A phenylalanine sits on one strand of the target, a pentapeptide repeat-containing protein from Actinomycetes, with arginines in the loops around it. A helical minibinder of 94 residues meets this surface mainly through its second and third helices. Every structure and outcome described here is computed rather than measured.

Target sequence: MIDLPGATRKSFAGLDLRHATLDRRFFKLCDFRGADLRGASLRGVSFGGCDLREADLRDTDLSYATFGPVRTHDPSFGRTDVTGALWQGAVLRGVTAEDVVGWPHEAAM

Starting binder: MMTFEEIVEEFEEVVDRMYEERLSEDEADELIAEPMEKLSELIGDDNDPEVILAVNRIYYILEAIPDAGEDPEEIKEEIRRLLRKIERRYERSR

Predicted structure:
Amino acid sequence: MIDLPGATRKSFAGLDLRHATLDRRFFKLCDFRGADLRGASLRGVSFGGCDLREADLRDTDLSYATFGPVRTHDPSFGRTDVTGALWQGAVLRGVTAEDVVGWPHEAAM
Amino acid sequence: MMTFEEIVEEFEEVVDRMYEERLSEDEADELIAEPMEKLSELIGDDNDPEVILAVNRIYYILEAIPDAGEDPEEIKEEIRRLLRKIERRYERSR
């Protein structure tokens, strides 16, 4: 396993990641379904093609984070999916969100 | 510790190898990781938004190469431009 600042194709589904410090990490095609990220520091983090369905992102610092696709032949694997994620209290200053499934239309409340 | 010029050379070599060699997914990930780690070590925990965004952009450019149809020299030029932006802002913040 190559130790980029992040992970590729790793599962963190359902994990308790509250208050983790994951600033500027690169996650490629990772599974965060149902992960509890409340209060985590995620400044400048990259979620490339990650599955964040039902993840708890409340009270996170996502300043300058990137949620975007990676290139694949299957668009459902190449797009980050945040359907059902919780966002209350998340800081979204400067976030880049491109081609994201389930991105909240209202101000993340 | 590497200089910014040495890091530029490493990224340019990575681009060339990704275009010219049949790399496994693990090999490509490892090849990308080395200069990214060196860049991260050089700039430290810089919170400058322009630095954060430029570093992220470099990563995504490299990550996309296996499916890219672009001229590798154009890719190297863009990475060089981003690294120069990072260098300029890093020096100002010291």

Each step mutates the baseline, the best binder so far. The first is D29M + E30S + Y60F, written D29->M + E30->S + Y60->F. In helix 2, D29 grazes target T8 and K28, and E30 has no steady partner; in helix 3, Y60 hydrogen-bonds to target S46 and rests against it and T66. Predicted binding goes down, and no reliable complex emerges. Two carboxylates and a hydroxyl vanish together, so the cause cannot be assigned.

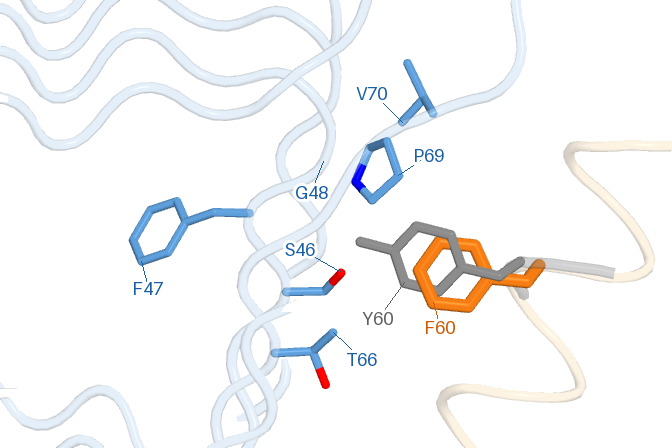
Y60->F near target S46 and T66, with the old side chain gray, the new one orange and target residues blue. Each close-up shows one of several predicted models, with close polar atoms joined by dashes; only those that persist from model to model count as bonds in the text.

A64->V enlarges a helix 3 residue that has no steady target contact. The binder bearing it is predicted to engage less tightly than the baseline, and its placement is uncertain. Valine's branched side chain may suit the helix less well than alanine.

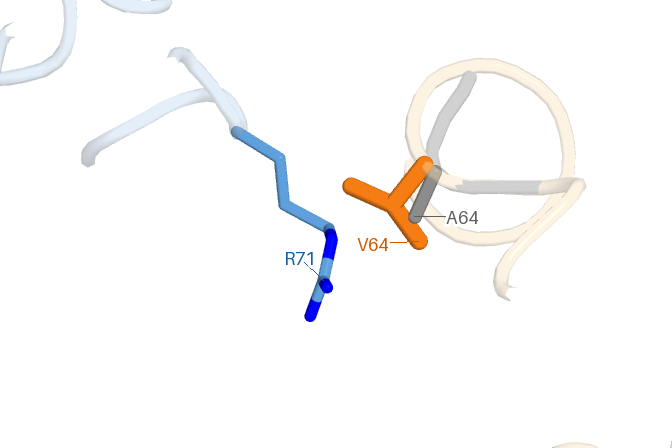
A64->V laid onto the earlier design's pose, beside target R71.

Next comes E37->Y + Y60->H + E63->Y. E37, in helix 2, brushes target P5; Y60 holds target S46; and E63, in helix 3, forms a salt bridge with target K28 and touches V70. This variant's modelled binding is weaker than the baseline's, with no dependable pose. The missing charge opposite K28 is one possible cause among several.

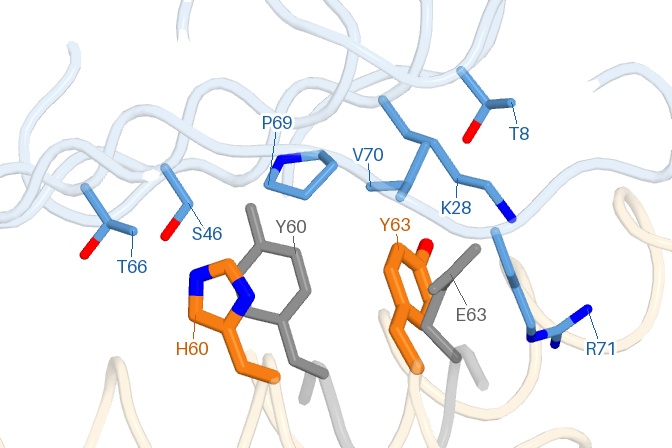
E63->Y and Y60->H near target K28, S46 and T66.

E25->Q + G44->Y + E63->Y alters the helix 2 glutamate paired with target R9, a loop glycine whose backbone bonds to target R24, and again the partner of K28. In prediction, the mutant looks like a step backward and finds no settled position. Losing two salt bridges could explain this, as could restricting the loop.

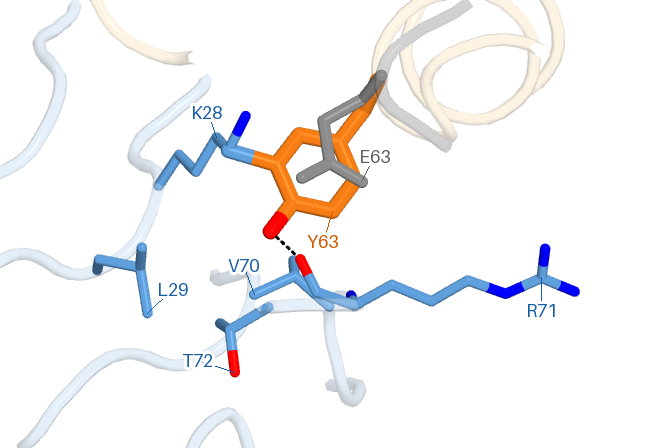
E63->Y near target K28, V70 and R71.

E25->L changes only the glutamate paired with target R9. Swapping it in leaves an about equally good predicted binder, and the baseline stays. Leucine lies against target H73, while binder D26 takes over R9, apparently compensating. Binder D46 also gains a backbone bond to target R24, and binder D67 a salt bridge with target R71.

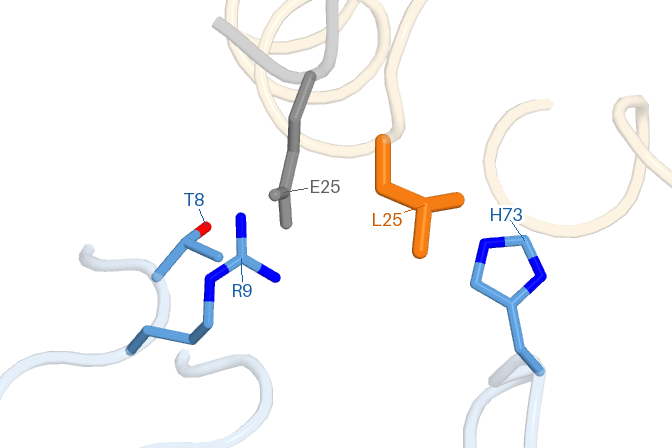
E25->L near target R9 and H73.

A33->I enlarges a helix 2 alanine with no steady target contact. Predicted affinity is higher, and this becomes the baseline. Isoleucine only grazes target G6, A7 and T8, but binder D26 now pairs with target R9, E37 bonds to the backbone of target G6, and S40 bonds to target R24. The added bulk may seat the whole helix better.

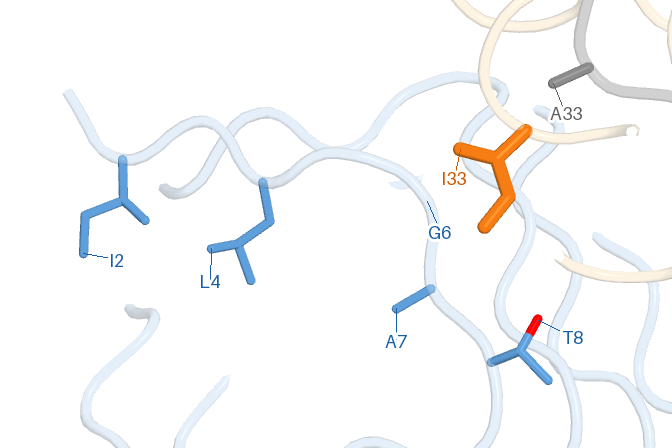
A33->I beside target G6, A7 and T8.

A64->Y puts a ring where the binder's alanine makes no lasting contact. The computed direction for binding is downward. Tyrosine reaches target R71, but binder S40 loses a hydrogen bond to target R24. With valine's result, this suggests that the position tolerates extra bulk poorly.

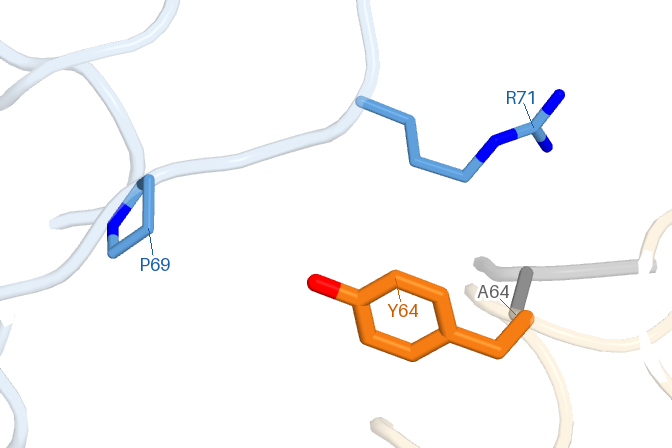
A64->Y near target P69 and R71.

D29->R reverses the charge of a residue that now touches target T8 and forms a salt bridge with K28. The binder is predicted to hold far less tightly, and no credible pose remains. Arginine would face the positive charges of target K28 and nearby R9, making repulsion a likely reason.

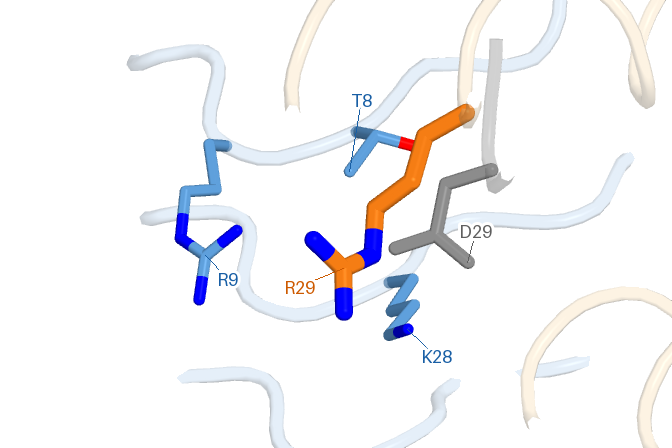
D29->R near target T8, R9 and K28.

E63->R replaces the binder's other partner of target K28, a glutamate that also bonds to the backbone of target R71. Modelled binding is far weaker than the baseline's, without a trustworthy complex. An attraction has probably become a repulsion.

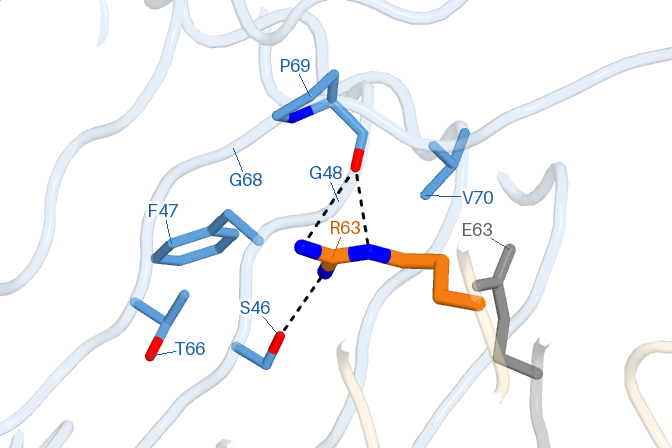
E63->R near target S46, T66 and V70.

D67->S shortens a helix 3 residue that lies against target R71 and pairs with its charge. The mutant looks like a wash in prediction and is not kept. Serine still touches R71, although the salt bridge goes, as does a bond from binder S40 to target R25. This ion pair seems dispensable, perhaps because water competes for it.

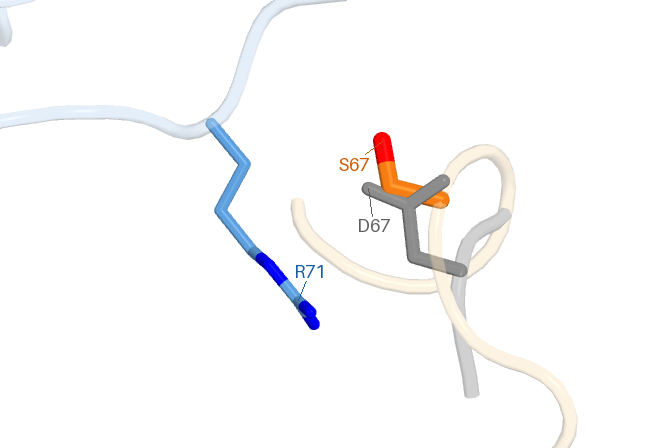
D67->S beside target R71.

Y59->Q removes a helix 3 ring that rests on target F26. The swap leaves a far weaker predicted binder with no well-defined placement. A flexible, polar amide is probably a poor cover for phenylalanine's flat, nonpolar surface.

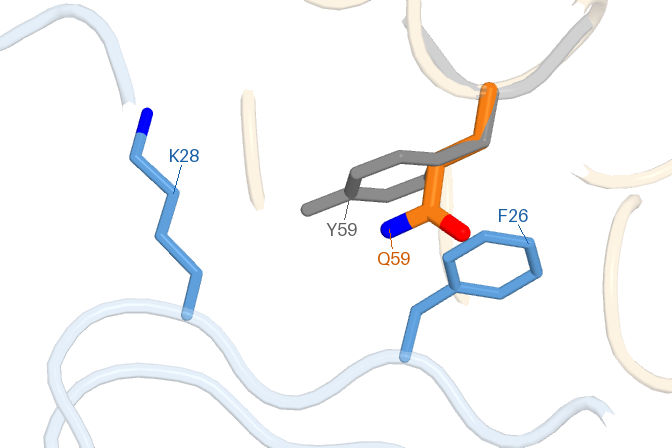
Y59->Q laid onto the earlier design's pose, near target F26 and K28.

E63->H again replaces the glutamate bound to target K28 and the R71 backbone. Predicted affinity is far lower, and the docking is unreliable. Histidine is mostly neutral, so losing the carboxylate seems damaging even without a charge reversal.

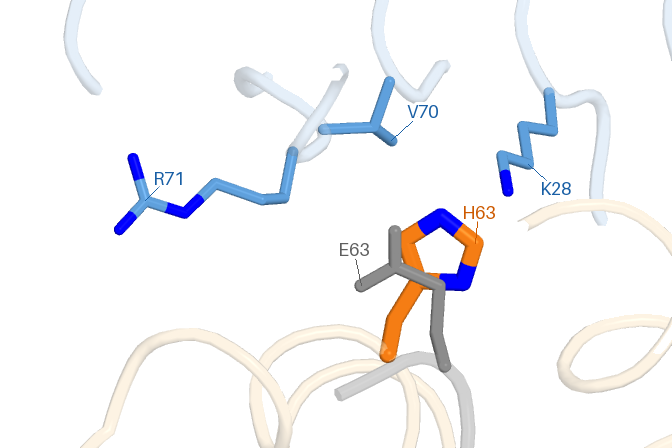
E63->H near target K28, V70 and R71.

Y59->H offers target F26 a smaller ring in place of tyrosine. Computed binding moves downward, though less steeply than with glutamine. Histidine still touches F26, but three binder contacts disappear: E25 with target R9, I43 with target R24, and Y60 with target S46. A ring appears to preserve some fit, while the larger tyrosine may also hold the neighbouring contacts in register.

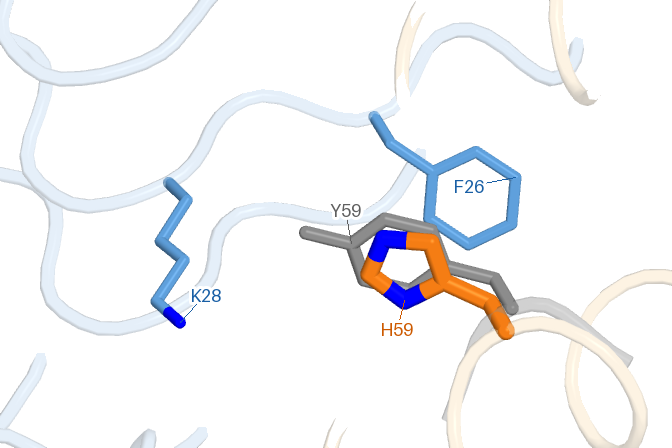
Y59->H near target F26 and K28.

S40->N lengthens a helix 2 residue that hydrogen-bonds to target R24 and R25. The binder bearing it is predicted to engage more tightly and becomes the baseline. Asparagine gives up R25 but keeps the bonds to R24 and now also nestles against it. The longer amide probably adds surface contact while remaining a good partner for arginine.

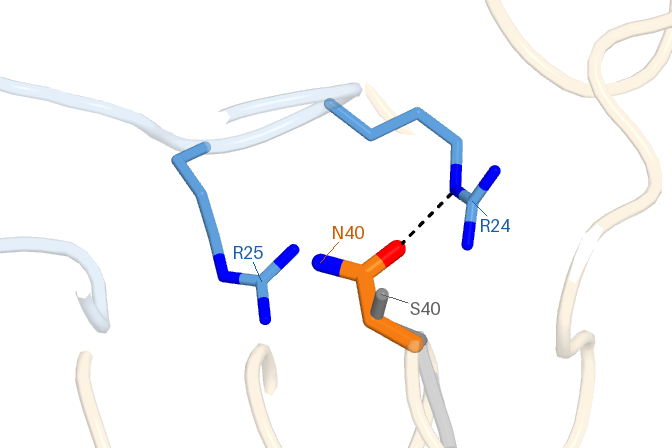
S40->N beside target R24 and R25.

In E37->N + D46->L + P49->K, the glutamate touches target P5, bonds to the G6 backbone and pairs with R25; the loop aspartate bonds through its backbone to target R24; and the helix 3 proline rests on target Y64. Modelled binding is stronger, and all three mutations are carried forward.

N37 retains the P5 and G6 contacts without the salt bridge, while L46 and K49 keep their predecessors' partners. Binder N40 gains a bond to the target R24 backbone and I52 reaches target R43, but I33 leaves target A7, and E63 and D67 loosen their contact with target R71. The interface may be shifting toward R24, though no single mutation can be credited.

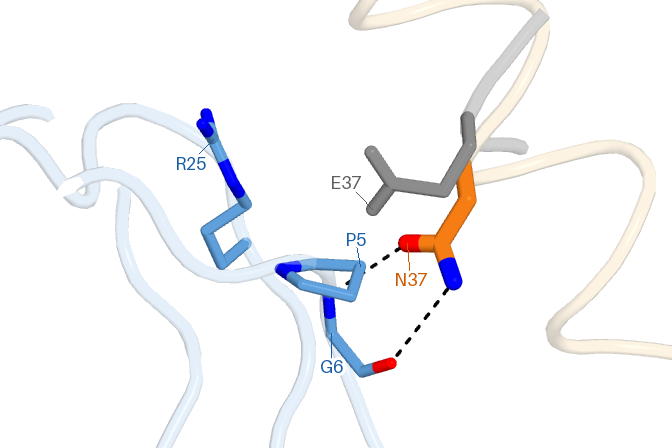
E37->N near target P5, G6 and R25.

D26->E + L53->F + E70->L changes a helix 2 aspartate paired with target R9, plus a helix 3 leucine and a loop glutamate that have no steady target contacts. In prediction, the mutant looks like an improvement, and it is kept. F53 meets target Y64, E26 touches R9 without a salt bridge, L70 has no steady partner, and binder D67 settles against target R71 again. The new aromatic contact is a plausible contributor, but it is not tested alone.

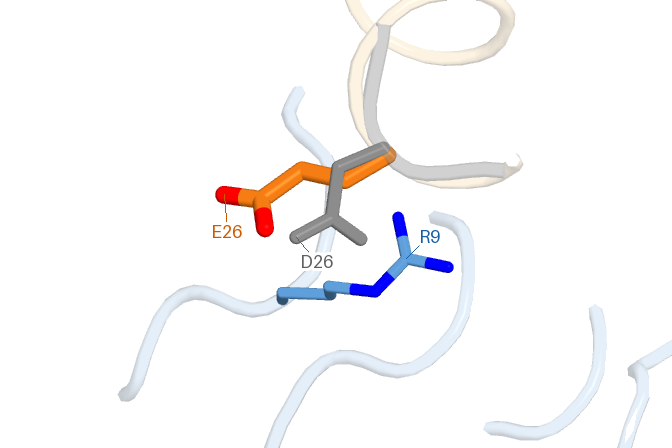
D26->E beside target R9.

This design is the best overall, with a confidently modelled interface and far better predicted binding than the start. It carries D26->E + A33->I + E37->N + S40->N + D46->L + P49->K + L53->F + E70->L.

Final binder: MMTFEEIVEEFEEVVDRMYEERLSEEEADELIIEPMNKLNELIGDLNDKEVIFAVNRIYYILEAIPDAGLDPEEIKEEIRRLLRKIERRYERSR

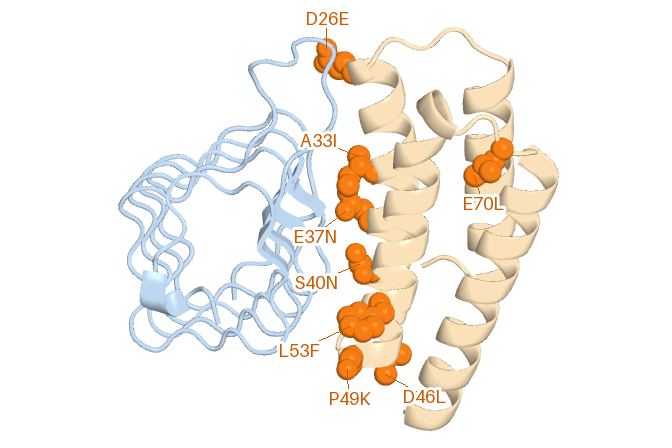
The final complex, with the target pale blue, the binder pale orange and side chains that differ from the start as orange spheres.

The predictions favor a largely nonpolar cover for target F26, with a large ring at binder position 59, isoleucine at 33, and M36, V55 and N56 alongside. They favor acidic side chains at binder positions 29 and 63, flanking target K28. Target R24 is best met by asparagine at 40, supported by backbone bonds from the following loop. F53 against target Y64 and the Y60 hydroxyl on target S46 belong to the favored design, although neither contribution is isolated.

Binder positions 25 and 67 appear more forgiving, since each can lose its charge at little predicted cost. The changes to avoid are positive charge at 29 or 63, loss of the carboxylate at 63, a smaller polar residue at 59, and added bulk at 64.